The binder covered the edge of a β-sheet and the adjoining helical surface on an Activator of Hsp90 ATPase 1 family protein. A 63-residue minibinder, it laid its second strand along the target's N-terminal strand and its second helix over the sheet. All structures, and all gains or losses in binding, were computed rather than measured.

Target sequence: MSAAVMVGITLDVEPEEAFRLFTEEVDVWWQRGPKFRFRPRAHGTMKFEPGEGGRLVEIYDEAKGDLYEVGRILVWEPGHRLVFEWRGPNFREGQVTEVELKFKAVDAGTRITLEHRGWETLPQDHPARHGLSDRAFLTMQGGWWEEQLVAMRGKVGREGR

Starting binder, the initial lead: MKLVFILDLGVKKMKKKELEFVKKLLKDVKKDKDVDLIIIPIQSKDKKEMEKVKKALKKVLQE

This is the structural model for those sequences.
């Protein structure tokens, strides 16, 4: 069964700046703690390695190469589109999802449409599903992204306030 | 405080009239000044129907 969640939000910045904020500023807005970060006890730095073939990572010790790889970047189109793979904690081989963002200029700034898809690659009893039905899980995952995107938008407002 | 709208779609074989109704609802919600964030959970056993619905709703969101 195919499973995805789409989330839409509007930011009061141009598409190129929205893309920059999402990617270059990821460590600033990506919330901390066990709900959002990949090693709950470590103080890591989130980073997009720019360009197709780069990665989204959380770095704990750069000199030792100690990092968590979230996924590979499949599409990197500044101001327009970003697609990257997502492997959460406890994902096994063959279990991968994709996150796609589209950035569109609108009168109020930028409309960001996010789709997190491929959840059918995870079995129903996978720990990442928290024992929820497919419907409840997708709604919760949408809320998870909502919290993150609202945090990112708050970073824009903080600079403009 | 702006509102979050949740449109929960269990996509079974959706008739043309049903898809047009959902598209119209999303267009109306998107125009609502008090709605700031839209969440659309989607699942389907029919991969072709899923992609059709996703494509239609993405187009509405991007307009």
């Amino acid at each position: 069964m195919s499973a995805a969640v789409m989330v839409g939000i509007t930011l009061d910045v141009e598409p190129e700046e929205a893309f920059r904020l999402f990617t270059e500023e990821v460590d600033v807005w990506w919330q901390r703690g066990p709900k959002f970060r990949f090693r709950p006890r470590a103080h890591g730095t989130m980073k997009f390695e720019p360009g197709e073939g780069g990665r989204l990572v959380e770095i704990y010790d750069e000199a030792k190469g100690d990092l968590y790889e979230v996924g590979r970047i499949l599409v990197w189109e500044p101001g327009h589109r970003l697609v990257f793979e997502w492997r959460g904690p406890n994902f096994r081989e063959g279990q991968v999802t994709e996150v796609e963002l589209k950035f569109k200029a609108v009168d109020a700034g930028t409309r960001i449409t996010l789709e997190h898809r491929g959840w059918e690659t995870l079995p129903q009893d996978h720990p990442a599903r928290h024992g929820l039905s497919d419907r409840a899980f997708l709604t919760m995952q949408g809320g998870w992204w909502e919290e993150q995107l609202v945090a990112m938008r708050g970073k824009v407002g903080r600079e403009g306030r | 405080m702006k509102l979050v709208f949740i449109l929960d779609l269990g996509v079974k074989k959706m008739k043309k009239k049903e898809l047009e109704f959902v598209k119209k609802l999303l267009k109306d919600v998107k125009k609502d000044k008090d709605v700031d964030l839209i969440i659309i959970p989607i699942q389907s056993k029919d991969k072709k129907e899923m992609e059709k619905v996703k494509k239609a709703l993405k187009k509405v969101l991007q307009e």

## Variant 1: I42V/L61P

Binder Ile42 formed a backbone hydrogen bond with target Ala4, while Leu61 grazed the target's Arg111 and Thr113. Incorporating I42V/L61P was predicted to reduce affinity. No reliable pose emerged. Proline may have disrupted the second helix, although the two changes were not separated.

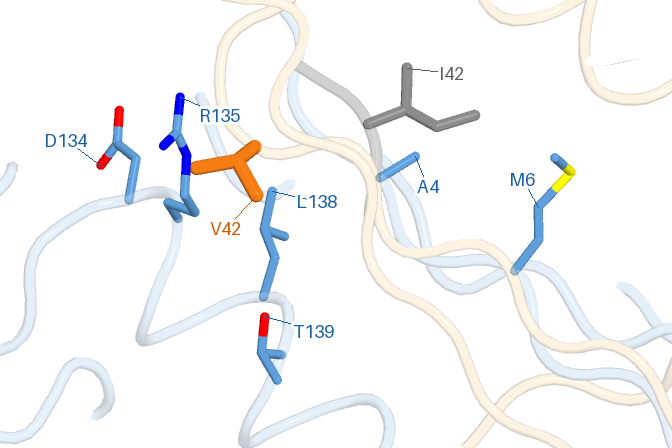
I42V overlaid on the earlier pose near target Ala4 and Met6, with the old side chain gray, the new one orange and target residues blue. These views use one predicted model apiece and draw its polar contacts as dashes; only those that persist from model to model count as bonds in the text.

## Variant 2: D36S/K58S

Binder Asp36 formed a salt bridge with target Arg153; Lys58 lay against the target's Met6 and bridged to Glu100 and Glu115. The D36S/K58S changes decreased predicted affinity. The binder could not be placed confidently, and either shortened side chain could have been responsible.

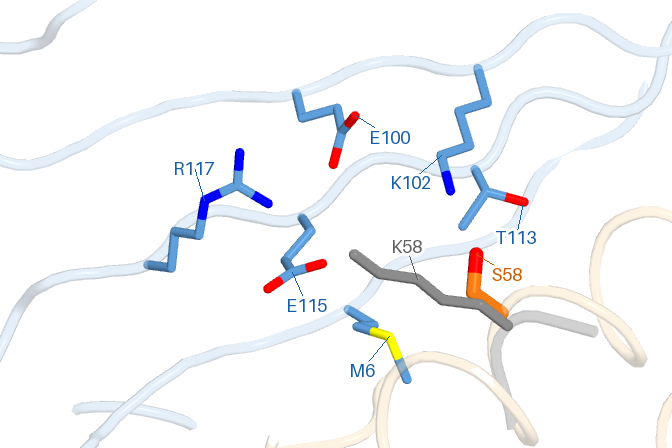
K58S near target Met6, Glu100 and Glu115.

## Variant 3: S44D

Binder Ser44 ended the strand pairing with a backbone hydrogen bond to target Ser2. S44D was expected to weaken the complex. With no dependable pose, the cause remained uncertain, though aspartate's poor strand propensity may have mattered.

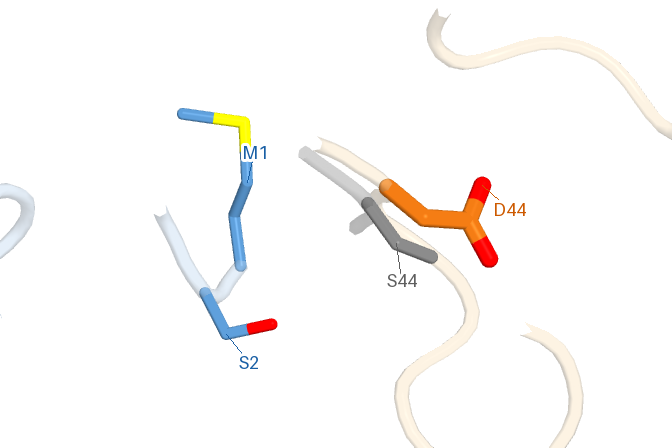
S44D beside target Met1 and Ser2.

## Variant 4: Q43M

Binder Gln43 rested only on target Met1. Given Q43M, the model expected greatly improved binding, and this variant became the current lead. Methionine kept that contact and reached the target's helical Asp134, Arg135 and Leu138. Its flexible, nonpolar chain probably covered this patch better than a polar amide could.

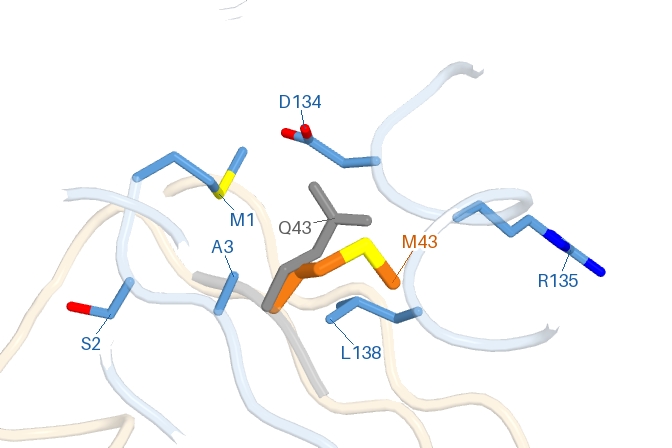
Q43M with target Met1, Asp134, Arg135 and Leu138.

## Variant 5: I40V/K58L

Binder Ile40 paired with and packed against target Met6. Lys58 touched the target's Met6 and Lys102 and bridged to Glu100 and Glu115. Incorporating I40V/K58L lowered predicted affinity. Val40 retained its contacts, whereas Leu58 lost the salt bridges and left Met6, lying against target Lys102 and Thr113. Thinner coverage of Met6 may have contributed.

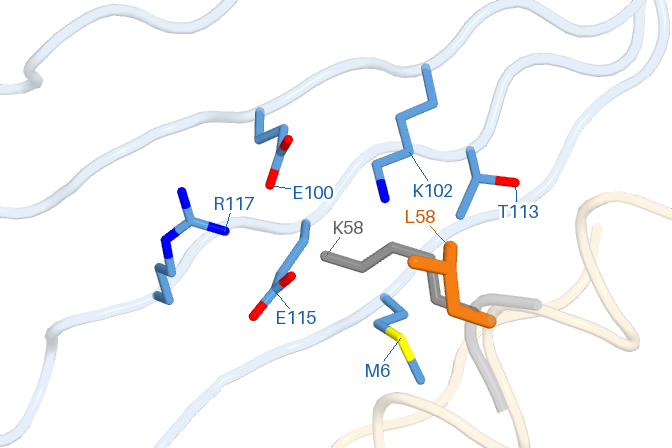
K58L among target Met6, Lys102, Thr113 and Glu115.

## Variant 6: S44W/K45F

Binder Ser44 paired with target Ser2, and Lys45, in the following loop, touched target Met1. The S44W/K45F changes sharply decreased predicted affinity. No convincing pose was found; two bulky aromatic groups may have been hard to accommodate where the strand ended.

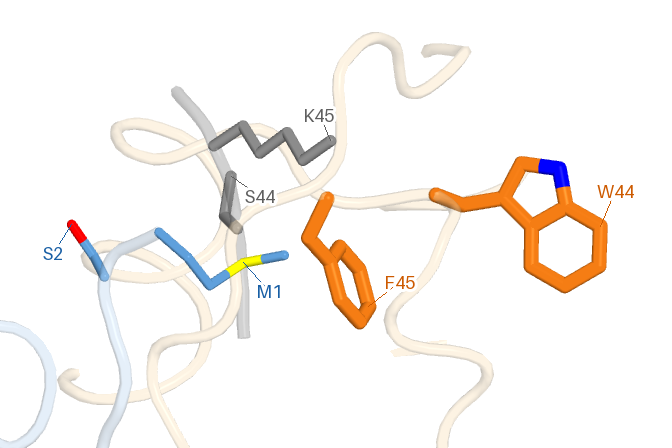
S44W/K45F overlaid on the earlier pose beside target Met1 and Ser2.

## Variant 7: K45E

This change reversed the charge of binder Lys45, which lay against target Met1. K45E was expected to weaken the complex considerably. Glutamate still touched Met1, but more distant packing was lost, including binder Ile39 against target Val7 and binder Lys2 against target Glu146. The local contact did not explain so large an effect.

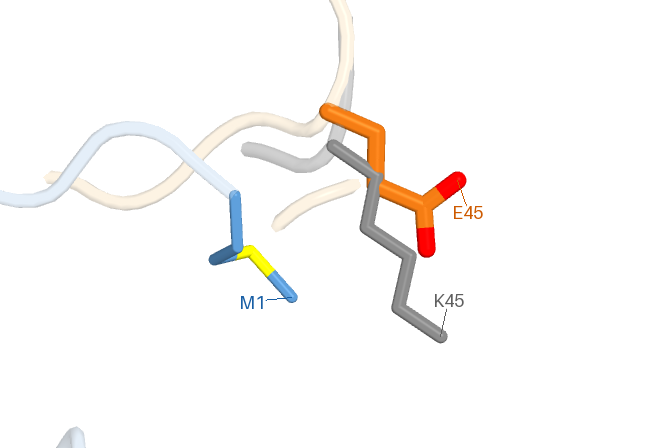
K45E beside target Met1.

## Variant 8: P41I/K54R

Binder Pro41 sat against target Leu138 and Thr139, while Lys54, in the second helix, formed a salt bridge with target Glu115. Given P41I/K54R, the model expected improved binding, and both changes entered the current lead. Ile41 kept proline's partners. Arg54 preserved the bridge and added packing on target Ala4, despite approaching the like-charged target Arg117. Either isoleucine's preference for strands or arginine's longer reach could have helped.

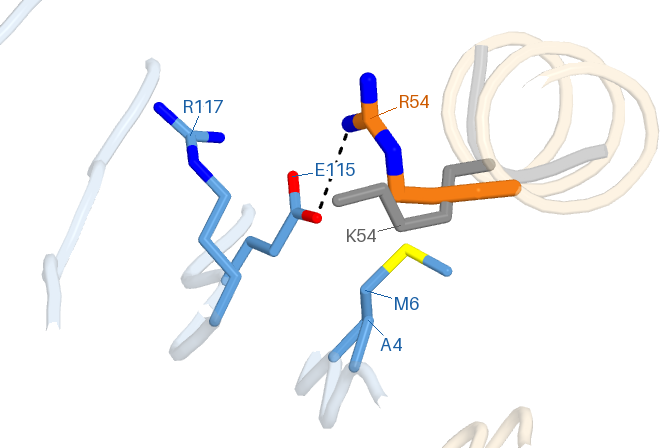
K54R with target Ala4, Met6, Glu115 and Arg117.

## Variant 9: I38L

Binder Ile38 was hydrogen-bonded through its backbone to target Gly8. Incorporating I38L was predicted to reduce affinity. The bond survived, but binder Leu37 lost its packing on target Val7, as did Ile40 and Ile42 on target Met6. Isoleucine's β-branching probably held the strand in a better shape for these neighbours.

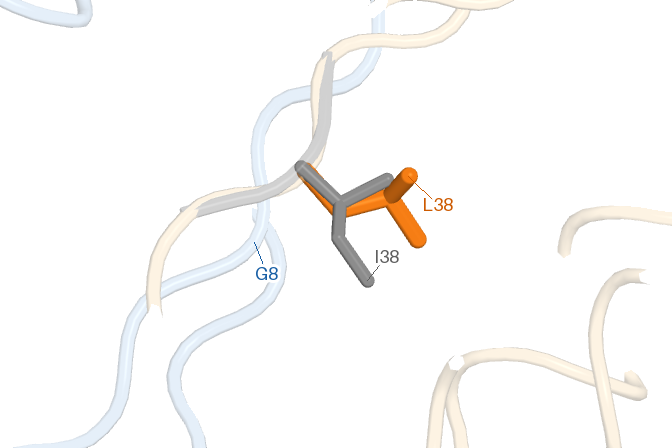
I38L opposite target Gly8.

## Variant 10: K2N

Lys2, in the binder's first strand, packed against target Glu146 and formed a salt bridge with it. Within the binder, the K2N change decreased predicted affinity. Asparagine substituted a neutral hydrogen bond, and the bridge from binder Asp36 to target Arg153 also disappeared. Charge pairing therefore appeared useful at this end of the interface.

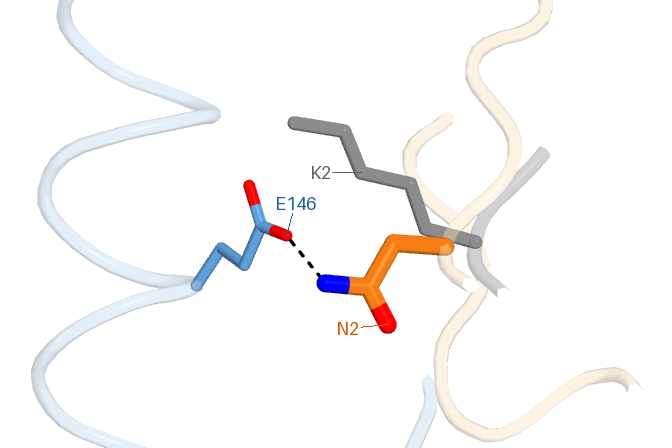
K2N beside target Glu146.

## Variant 11: I42Y/K58R

Binder Ile42 paired with target Ala4 and touched Met6; Lys58 also touched that methionine and bridged to the target's Glu100 and Glu115. I42Y/K58R was expected to weaken the complex markedly. Tyr42 added packing on Ala4, which binder Arg54 no longer touched. Arg58 kept both bridges and gained hydrogen bonds to target Glu100 and Thr113, but left Met6. The larger residues may have crowded the binder's helix out of position.

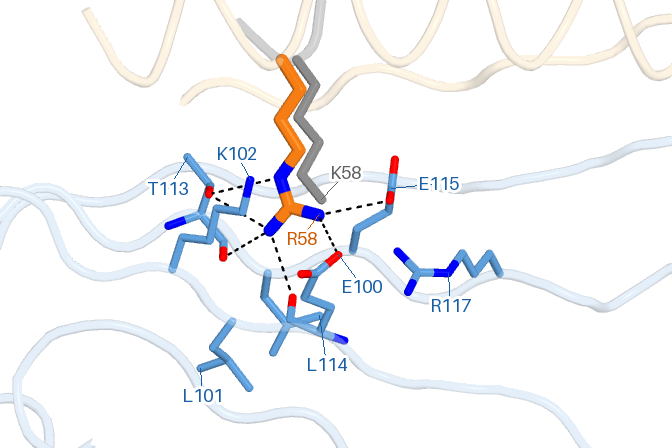
K58R among target Glu100, Lys102, Thr113, Glu115 and Arg117.

## Variant 12: L37K/M43L

Binder Leu37 packed against target Val7, Ile9 and Glu146, and Met43 against target Met1, Asp134, Arg135 and Leu138. Given L37K/M43L, the model expected greatly diminished binding. Leu43 retained methionine's partners. Lys37 gained a salt bridge to Glu146, but lost Val7 and approached the positive target Arg153. A charge in this partly hydrophobic site was a plausible cause, though the contribution of M43L remained unknown.

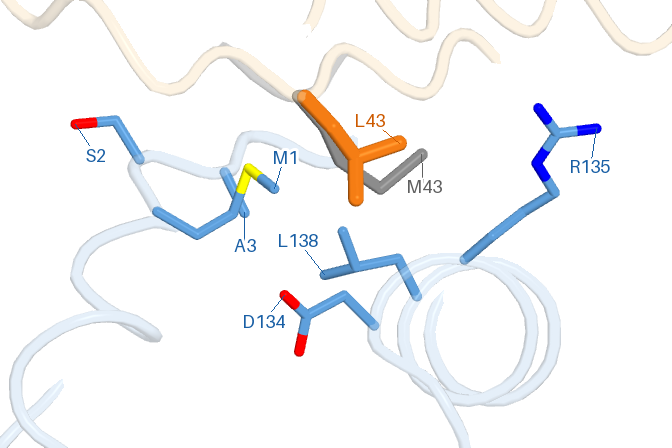
M43L with target Met1, Asp134, Arg135 and Leu138.

## Variant 13: M50F/K58L

Binder Met50 covered target Ser2, Ala3 and Ala4. Lys58 touched target Met6 and bridged to Glu100 and Glu115, close to the target's positive Lys102 and Arg117. Incorporating M50F/K58L was predicted to boost affinity, and both changes joined the current lead. Phe50 covered the same small residues, perhaps more fully with its flat ring. Leu58 shed the bridges and repulsions alike but, unlike in variant 5, stayed on Met6, which binder Arg54 now also touched. The value of leucine thus may have depended on its neighbours.

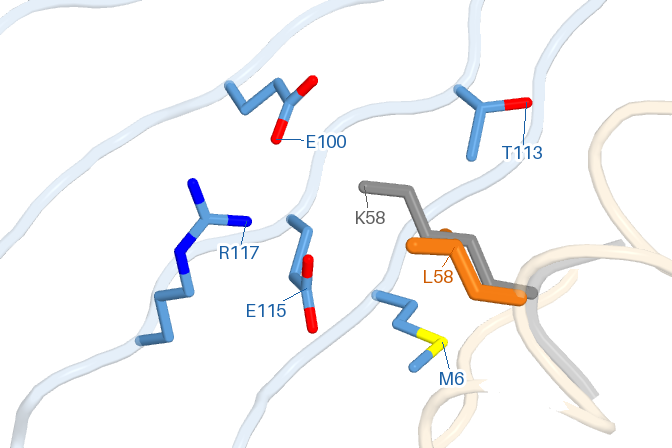
K58L with target Met6, Glu100, Glu115 and Arg117.

## Variant 14: L37Y/K47G

Binder Leu37 lay against target Val7, Ile9 and Glu146, while Lys47, in the second helix, only brushed target Ser2. The L37Y/K47G changes strongly decreased predicted affinity. Tyr37 kept Glu146 but traded Val7 and Ile9 for target Val150, and Gly47 remained peripheral. The ring may have fitted poorly, or glycine may have destabilised the helix.

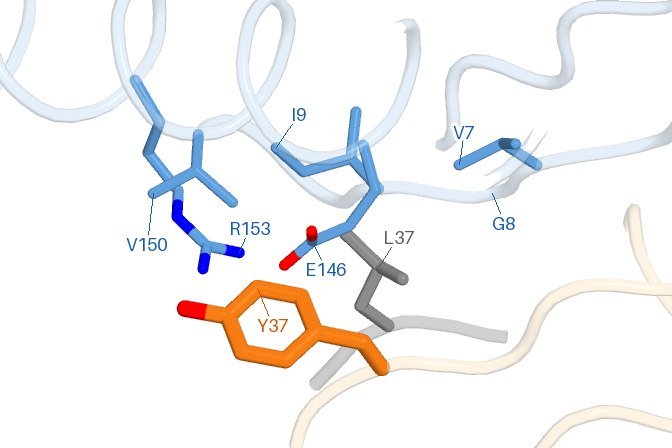
L37Y among target Val7, Ile9, Glu146 and Val150.

## Variant 15: K47Y

Binder Lys47 made only marginal contact with target Ser2. K47Y was expected to leave the complex essentially unchanged, and it was not carried forward. Tyrosine was equally remote from the target, which probably explained why losing the charge mattered so little.

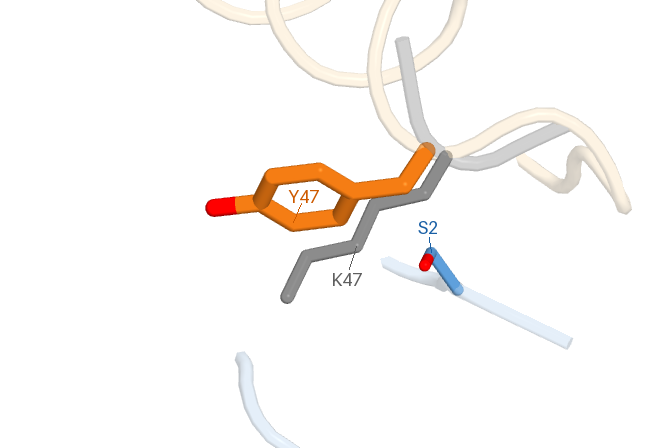
K47Y near target Ser2.

## Variant 16: L37M/I40V

Binder Leu37 contacted target Val7, Ile9 and Glu146, and Ile40 paired with and leaned on target Met6. Given L37M/I40V, the model expected roughly unaltered binding, and the current lead was retained. Both replacements kept their partners, suggesting that these sites tolerated similar nonpolar side chains.

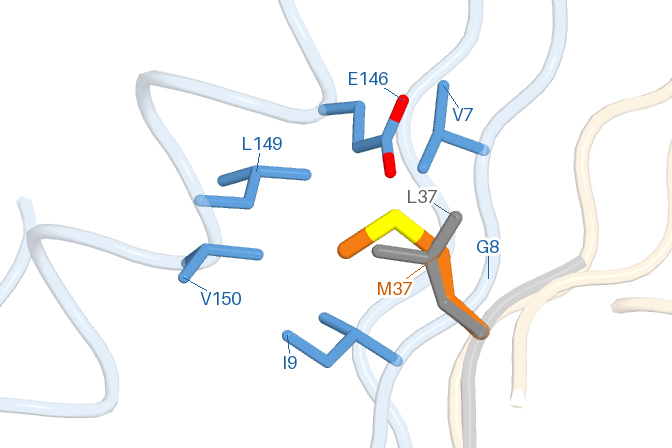
L37M among target Val7, Ile9 and Glu146.

## The resulting design

The best design was variant 13, carrying P41I/Q43M/M50F/K54R/K58L. Its interface was modelled with confidence, and its predicted binding was far better than that of the starting binder.

Final binder: MKLVFILDLGVKKMKKKELEFVKKLLKDVKKDKDVDLIIIIIMSKDKKEFEKVRKALLKVLQE

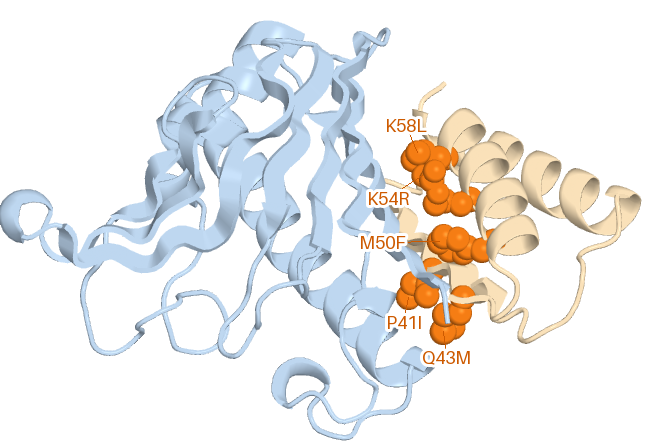
The final complex, with the target pale blue, the binder pale orange and side chains that differ from the start shown as orange spheres.

The predictions favoured a continuous strand, with binder positions 38, 40, 42 and 44 pairing with target Gly8, Met6, Ala4 and Ser2. Isoleucine was preferred to leucine at 38. Facing the target's helices, they favoured nonpolar side chains: leucine or methionine at 37, isoleucine at 39 and 41, and methionine at 43, the only individually demonstrated gain in predicted binding. Over the sheet, they favoured binder Phe50, Arg54 and Leu58, covering the target from Ser2 to Met6 while keeping a salt bridge to Glu115, although these arrived in paired changes. Binder Lys2 and Asp36 complemented target Glu146 and Arg153.

The predictions argued against acidic residues at binder positions 44 and 45 and against removing the charge at 2. With less certainty, because the changes were paired, they also disfavoured lysine or tyrosine at 37, aromatic bulk at 42, 44 and 45, and proline or glycine in the second helix.